The target is the ATP-binding sugar transporter from pro-phage family protein, from Lysobacter.

Target sequence: MTSPFENMDDVLFETLGVVARIERDGGHTVRSLIMVRDGVERLGEFQQVIGRARHVVARNSEWVFRRGDEVTLDGRTQSVETLVRDDGLINEAILHG

Starting antibody Fv, numbered sequentially along each chain: VH: QVQLLESGAVLARPGTSVKISCKASGFNLAYYAIHWVKQRPGQGLEWIGGNIPLLGITMYDPKFQGRVTITADTSTSTVFMELSSLRSEDTAVYYCARFAPKDGNYWGQGTLVTVSS VL: DIQMTQSPSSLSASVGDRVTITCKASQDTLTVYSWYQQKPEKAPKSLIYYFEKLDDGVPSRFSGSGSGTDYTLTISSLQPEDFATYYCLQQLMLLGTFGGGTKVEIK

A model of the two together, with the target as the first chain:
């Protein structure tokens, strides 16, 4: 199916994105092109770095992450810990596991 | 309707360069990646590289890195591929193609490059 | 890094046969798969994009499927116009890799 409408987010995700498999509640898996941010600093109560985590970013039209979603990237499955940003167009979540 | 129209066949000598054009119509070139694909006579398809003008990103297969340059001119809606230091194994048909996950895929008609001494 | 193998390299089949063609990656990948048909002296034609979506004008006898490391193109009932060479394409960002091709010949 061809879309006559060009969209900046679509260009970014479809060009630079990677395929993830996402499963919720042990149910049907979906595939989506997402962005990955590795090594994002986690800050403690005193602004100290307490660790680093992988973040994943998806278009809201494709998937909105929530705690417990299982995300498989490059053969490795991680769980969504929390959603850290959602501007109505894209959303970003922290992975752990 | 999306169309990709390539420049005409080229006869070249070893050690020289060739520059092939791919004129896009029916879509805004800035928003789409244009890829280049090589096919030697009787052989399979071989990916060369791709460029997306809006992002300013060009990537090449390592086998071609250093000999190929892909550029785009969005004002003329044209993508170019230049291959230098030509060898006999560069004799092939060269395709430009638009590969887009949501919008379907389109191919140029191919440009035959013949490298002979 | 990740190796991709398309199989078989050739096959012979009769009109009406079910045909399957497989692309395998050496490990689970972050890539998008698509499938192309090519007849002699013609440019390739898109069949399947984004794993399973039929391109415009492609007959429903063509389908794509797969997960993990194995991706398959199926022709449910082979027609005379389907005798051609088929290629899968694996894409990660702008990087692409074609399978070696599968020539489908009349038996």
């Amino acid at each position: 199916m061809t879309s006559p409408f060009e969209n900046m987010d679509d260009v970014l995700f479809e060009t630079l994105g990677v395929v993830a498999r996402i499963e919720r509640d042990g149910g049907h898996t979906v595939r989506s092109l997402i962005m990955v941010r590795d090594g994002v600093e986690r800050l403690g109560e005193f602004q100290q770095v307490i660790g680093r985590a992988r973040h994943v970013v998806a278009r809201n039209s494709e998937w909105v992450f929530r705690r417990g979603d299982e995300v498989t990237l490059d053969g490795r499955t991680q769980s969504v810990e929390t959603l850290v940003r959602d501007d109505g167009l894209i959303n970003e979540a922290i992975l752990h596991g | 309707q999306v169309q990709l129209l390539e420049s005409g066949a080229v006869l070249a000598r070893p050690g020289t360069s060739v520059k092939i054009s791919c004129k896009a119509s029916g879509f805004n070139l800035a928003y789409y990646a244009i890829h280049w694909v090589k096919q030697r006579p009787g052989q399979g398809l071989e990916w060369i590289g791709g460029n997306i003008p809006l992002l300013g990103i060009t990537m090449y297969d390592p086998k071609f890195q250093g000999r190929v340059t892909i550029t785009a001119d969005t004002s003329t809606s044209t993508v170019f591929m230049e291959l230098s230091s030509l060898r006999s194994e560069d004799t092939a048909v060269y395709y430009c193609a638009r590969f887009a996950p949501k919008d379907g895929n389109y191919w140029g008609q191919g440009t035959l490059v013949t490298v002979s001494s | 890094d990740i190796q991709m193998t398309q199989s078989p390299s050739s096959l012979s089949a009769s009109v009406g046969d079910r045909v399957t063609i497989t692309c395998k990656a050496s490990q689970d990948t972050l890539t998008v798969y698509s499938w192309y048909q090519q007849k002699p002296e013609k440019a390739p034609k898109s069949l399947i994009y984004y794993f399973e979506k039929l391109d415009d004008g492609v007959p429903s006898r063509f389908s794509g499927s797969g997960s993990g490391t194995d991706y398959t193109l199926t022709i449910s009932s082979l027609q005379p116009e389907d005798f051609a060479t088929y290629y899968c394409l694996q894409q990660l960002m702008l990087l692409g890799t074609f399978g070696g091709g599968t020539k489908v010949e009349i038996k």

All structures and binding outcomes here are predictions from modeled complexes of target and binder, not measurements.

Round 1 makes the replacement VH p.Ile57Pro in CDR-H2, and computed binding goes down. Isoleucine only grazes target Leu16, and proline makes no lasting contact. Nearby, VH Leu54 lets go of target Val11 and VH Leu55 of target Thr15, suggesting that proline's rigid backbone unsettles the loop along the target's helix. The starting design remains the incumbent.

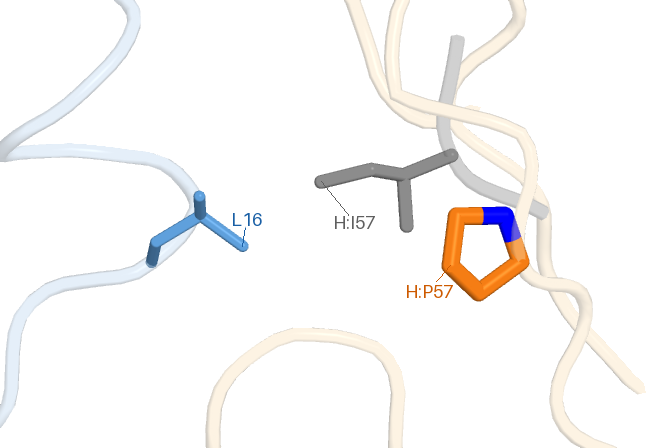
VH p.Ile57Pro beside target Leu16, with the old side chain in gray, the new one in orange and target residues in blue. The close-ups each come from a single predicted structure, whose polar contacts are dashed; the text follows the consensus of the predictions, so the two can differ.

Round 2 combines VH p.Tyr31Ile, p.Tyr32His, p.Leu55Ser and p.Lys102Phe, and computed binding falls. VH Ile31 and His32 both touch target Val11, and VH Phe102 reaches target Glu14, Leu33 and Glu62. But VH Ser55 gives up leucine's contacts with target Val11, Leu12 and Thr15, the binder shifts, and VH Leu54 leaves the helix. A small polar residue facing that largely hydrophobic patch is a plausible culprit, though it is not tested alone.

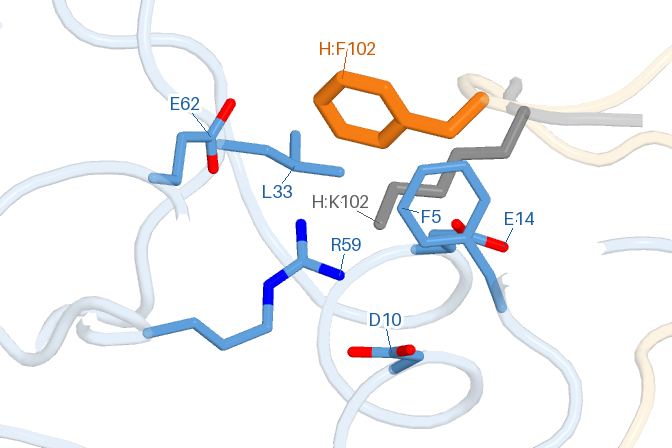
VH p.Lys102Phe with target residues including Glu14, Leu33, Arg59 and Glu62.

With VH p.Pro101Ala in round 3, computed binding holds about level. Proline in CDR-H3 rests on target Glu14 and Leu33. Alanine loses Leu33 but forms a backbone hydrogen bond to Glu14, as does neighboring VH Lys102. The gains and losses may simply cancel, and the incumbent keeps its proline.

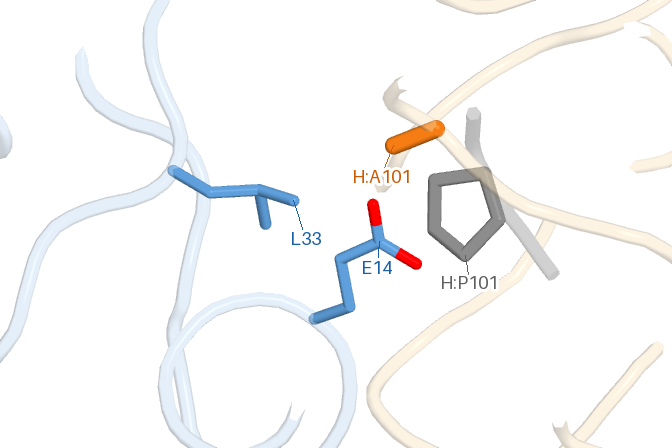
VH p.Pro101Ala next to target Glu14 and Leu33.

Round 4 brings VH p.Asn28Thr and p.Tyr31Arg together with VL p.Val32Leu and p.Leu92Ser. Computed binding goes down. VL Leu32 adds target Val19 to its contact with Leu33, but VH Arg31 merely skims target Val11, where tyrosine sat snugly. VH Thr28 and VL Ser92 have no stable partners. The binder moves and VH Leu54 and Leu55 lose part of their hold on the helix, which may explain why the set is dropped.

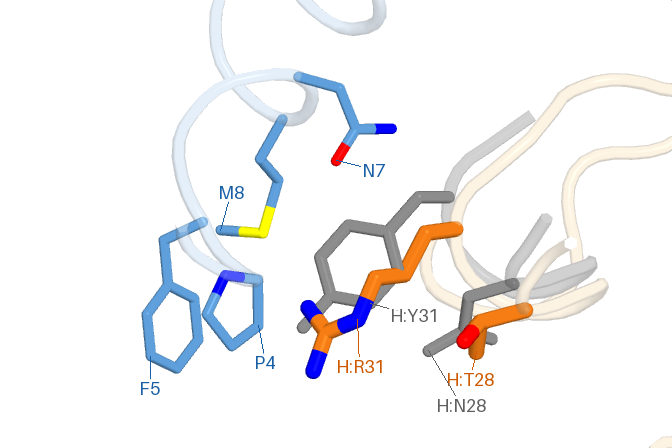
VH p.Tyr31Arg and p.Asn28Thr near target Pro4, Phe5, Asn7 and Met8, with the old binder laid onto the new pose.

In round 5, the replacements are VH p.Ile57Ser and p.Lys102Asp with VL p.Thr31Asn and p.Val32Phe, and computed binding drops sharply. The variant has no reliable placement on the target, so its contacts cannot be read. In the incumbent, VH Lys102 lies against target Glu14, where aspartate could be repelled, and VL Val32 touches target Leu33, where phenylalanine could be crowded. Both explanations are conjecture.

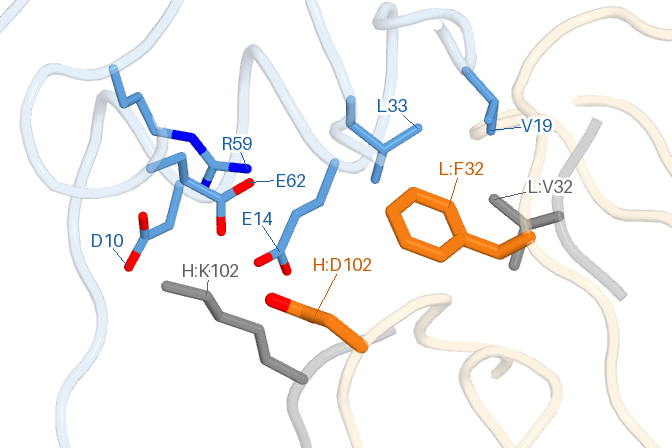
VH p.Lys102Asp and VL p.Val32Phe laid onto the earlier design's pose, near target Glu14, Val19, Leu33 and Glu62.

Round 6 tries VH p.Ile52Thr with VL p.Asp28Asn, p.Val32Tyr and p.Phe51Trp, and computed binding declines. VH Thr52 hydrogen-bonds to target Thr15, VL Tyr32 spans target Val19 and Leu33, and VL Trp51 keeps phenylalanine's contacts with target Val19 and Arg31. Neutral VL Asn28, however, cannot make aspartate's salt bridge to target Arg21, and VL Leu30 slips off target Val18. Those losses may outweigh the additions, and the incumbent stays.

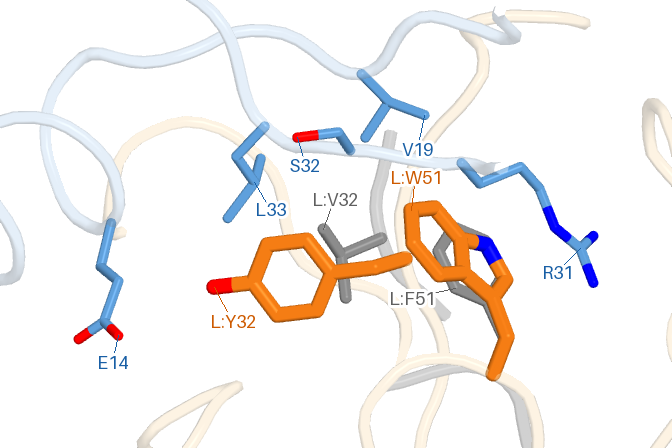
VL p.Phe51Trp and p.Val32Tyr with target residues including Val19, Arg31 and Leu33.

Round 7 tests VL p.Phe51Ser alone, and computed binding goes down. The CDR-L2 phenylalanine lies against Val19 and Arg31 on the target's strands, while serine holds neither. The binder shifts, VL Glu52 loses its salt bridge to target Arg31, and VL Leu30 parts from target Leu73. The broad ring appears to help seat the surrounding VL loops, and it is retained.

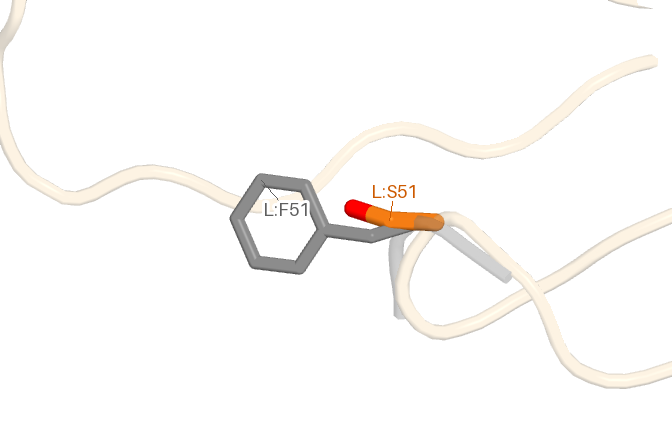
VL p.Phe51Ser with the old binder laid onto the new pose, where no target residue is close enough to be drawn.

Round 8 joins VL p.Asp28His, p.Leu30Val, p.Tyr49Val and p.Leu94Gln. Down goes computed binding. VL His28 loses the salt bridge to target Arg21. VL Val30 touches only target Val19, without leucine's backbone hydrogen bond to it or its contacts with target Val18, Leu73 and Asp74. VL Gln94 still meets target Thr15, and VL position 49 stays off the interface. With the whole binder displaced, no single replacement can be blamed.

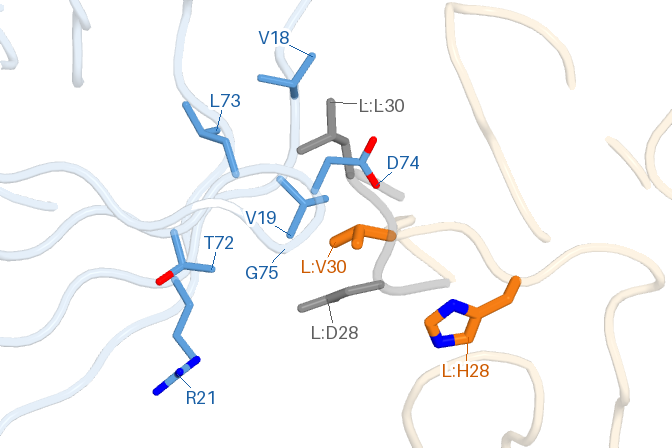
VL p.Leu30Val and p.Asp28His near target Val18, Val19, Arg21, Leu73 and Asp74.

Round 9 pairs VH p.Pro101Leu with VL p.Glu52Asp, and computed binding goes up. VH Leu101 keeps proline's contacts with target Glu14 and Leu33, adds Thr15, and hydrogen-bonds to Glu14 backbone to backbone. Unlike alanine, it offers both a free backbone NH and enough length to reach Leu33. The shorter VL Asp52 gives up the salt bridge to target Arg31, so leucine seems the likelier source of the gain, though neither is isolated. Both enter the new incumbent.

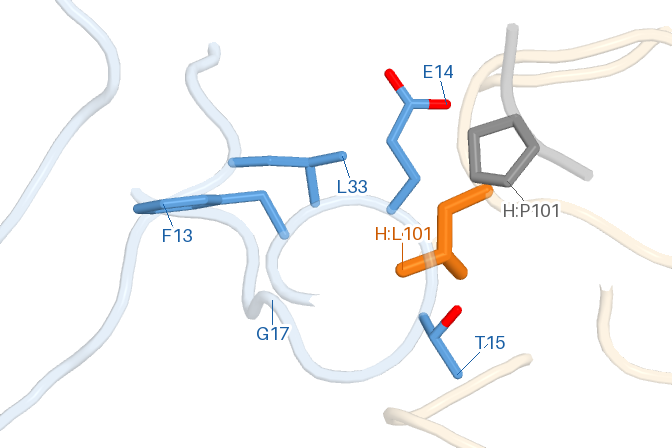
VH p.Pro101Leu among target Glu14, Thr15, Gly17 and Leu33.

VL p.Phe51Val follows in round 10, and computed binding plunges. Valine still touches target Arg31 but loses Val19, and VL Leu30 loses its backbone hydrogen bond to that same residue. A new salt bridge from VL Asp52 to target Arg31 does not compensate. Together with the serine result, this suggests that the position needs size as well as hydrophobicity, so phenylalanine stays.

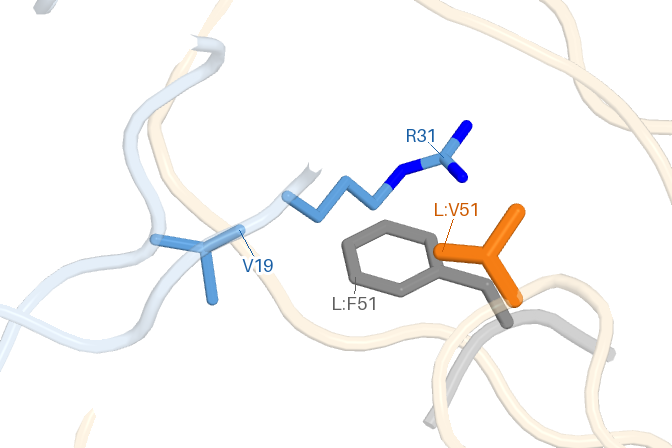
VL p.Phe51Val beside target Val19 and Arg31.

Round 11 combines VH p.Lys102Glu with VL p.Tyr50Ser, p.Leu92Met and p.Leu94Phe. Computed binding falls steeply, and the model cannot place the variant with confidence. The incumbent's VH Lys102 touches target Glu14 and forms a salt bridge with target Glu62, so glutamate would put like charges together. VL Ser50 also removes a ring that rests on target Leu33. Either could contribute, but there are no dependable new contacts to judge by.

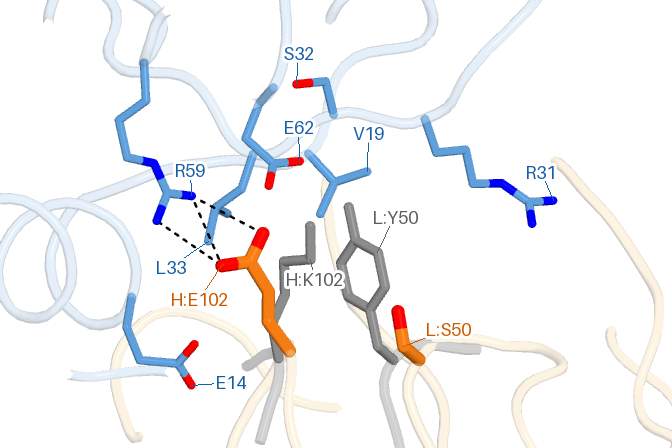
VH p.Lys102Glu and VL p.Tyr50Ser with target residues including Glu14, Leu33, Arg59 and Glu62.

In round 12, VL p.Leu30Val returns by itself, and computed binding rises. This time valine preserves the contacts with target Val18, Leu73 and Asp74 and the backbone pairing with Val19, while adding a backbone hydrogen bond to Asp74. VH Leu101 also reaches target Gly17, although VL Tyr50 leaves target Leu33. A shorter side chain may let CDR-L1 settle closer. Valine joins the incumbent, showing that a replacement from a rejected set can help in another context.

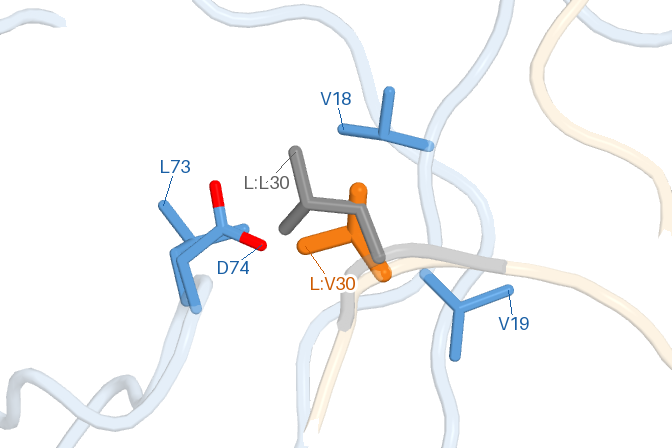
VL p.Leu30Val among target Val18, Val19, Leu73 and Asp74.

Round 13 makes VH p.Leu55Phe and p.Asp103Ser along with VL p.Val30Ser and p.Met93Gln, and computed binding goes up. VL Ser30 keeps the backbone bonds, and its hydroxyl adds hydrogen bonds to the backbone of target Val19 and Asp74 and to the Asp74 side chain. VL Gln93 retains methionine's contact with target Leu16, bonds to its backbone and reaches target Val18.

VH Phe55 covers target Val11, Leu12 and Leu16 as leucine did, while VH Ser103 removes a negative charge from beside target Glu14. Satisfying exposed backbone groups is an attractive explanation, but the credit belongs to the set, which is carried forward whole.

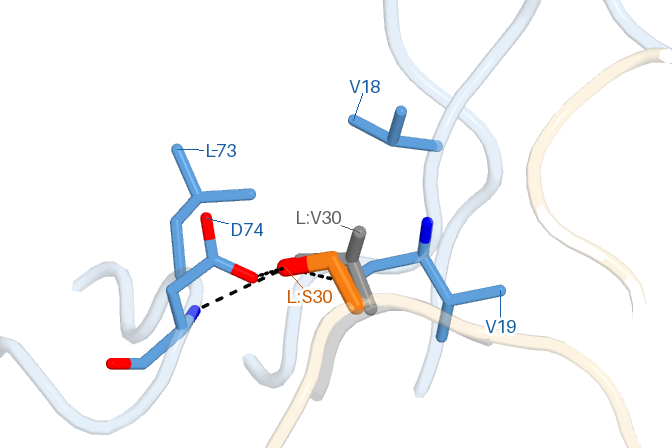
VL p.Val30Ser among target Val18, Val19, Leu73 and Asp74.

Round 14 introduces VH p.Tyr31Asn, and computed binding barely moves. Asparagine touches target Val11 just as tyrosine does, so the aromatic ring seems dispensable at this spot in CDR-H1. The incumbent is unchanged.

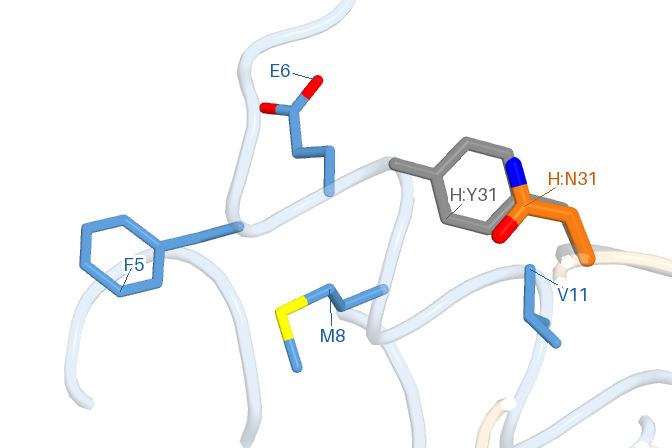
VH p.Tyr31Asn near target Phe5, Glu6, Met8 and Val11.

Round 15 couples VL p.Ser30Asp with p.Phe51Gly. Computed binding goes down heavily, and no trustworthy arrangement of the complex emerges. Aspartate would replace a hydrogen-bond donor with a negative charge next to target Asp74, and glycine removes the ring against target Val19 and Arg31. The earlier replacements at VL position 51 suggest that glycine could be damaging enough alone, so the cost of aspartate is uncertain.

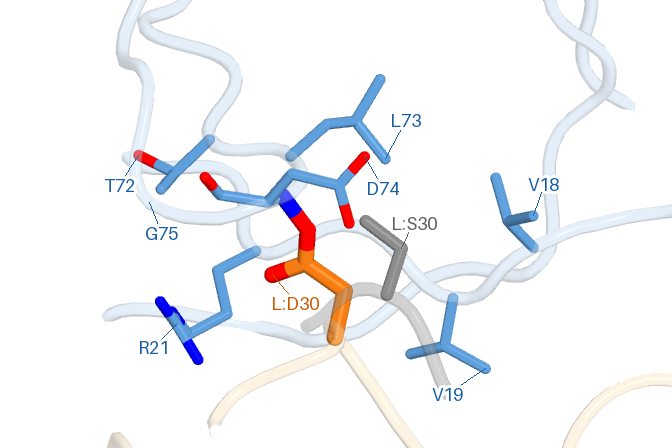
VL p.Ser30Asp with target residues including Val18, Val19, Leu73 and Asp74.

With VH p.Ile52Leu in round 16, computed binding stays about the same. Leucine keeps isoleucine's contacts with target Val11 and Thr15 and adds Leu16, but VH Phe55 loses target Val11 and VL Gln93 loses target Val18. The packing appears to be redistributed without net gain, and isoleucine stays.

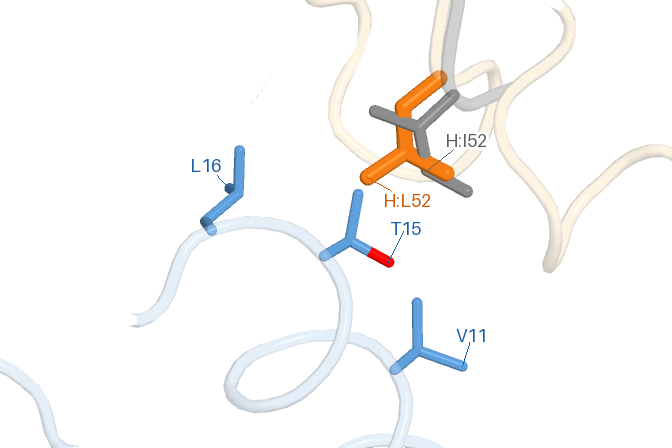
VH p.Ile52Leu against target Val11, Thr15 and Leu16.

The best design is the incumbent from round 13, with a confidently modeled interface and computed binding far above the start. It carries VH p.Leu55Phe, p.Pro101Leu and p.Asp103Ser, and VL p.Leu30Ser, p.Glu52Asp and p.Met93Gln.

Final sequence: VH: QVQLLESGAVLARPGTSVKISCKASGFNLAYYAIHWVKQRPGQGLEWIGGNIPLFGITMYDPKFQGRVTITADTSTSTVFMELSSLRSEDTAVYYCARFALKSGNYWGQGTLVTVSS VL: DIQMTQSPSSLSASVGDRVTITCKASQDTSTVYSWYQQKPEKAPKSLIYYFDKLDDGVPSRFSGSGSGTDYTLTISSLQPEDFATYYCLQQLQLLGTFGGGTKVEIK

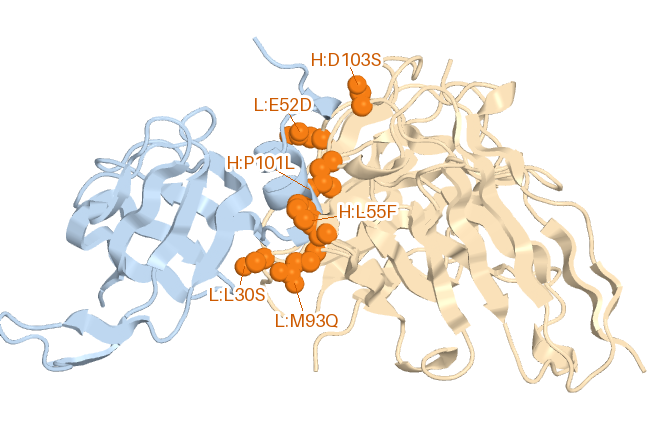
The whole final complex, with the target in pale blue, the binder in pale orange and side chains that differ from the start as orange spheres.

Against this target, the predictions favor hydrophobic cover for the helix face formed by Met8, Val11, Leu12, Thr15 and Leu16. VH positions 52, 54, 55 and 57 supply it, with isoleucine or leucine equally suitable at 52 and more latitude at nearby VH 31. In CDR-H3, the favored design has leucine at VH 101 spanning target Glu14 and Leu33, and lysine at VH 102 pairing with Glu14.

Along the target's strands, the predictions favor phenylalanine at VL 51 against Val19 and Arg31, and aspartate at VL 28 opposite Arg21. VL 30 does best with a compact side chain that preserves backbone pairing with target Val19. Serine there and glutamine at VL 93 add hydrogen bonds to the target's backbone, though they are only tested as part of a set.

The clearest things to avoid are a small residue at VL 51 and proline at VH 57. On the weaker evidence of combined replacements, the predictions also disfavor serine at VH 55, loss of the charge at VL 28, and acidic residues at VH 102 or VL 30, where they would face the target's own carboxylates.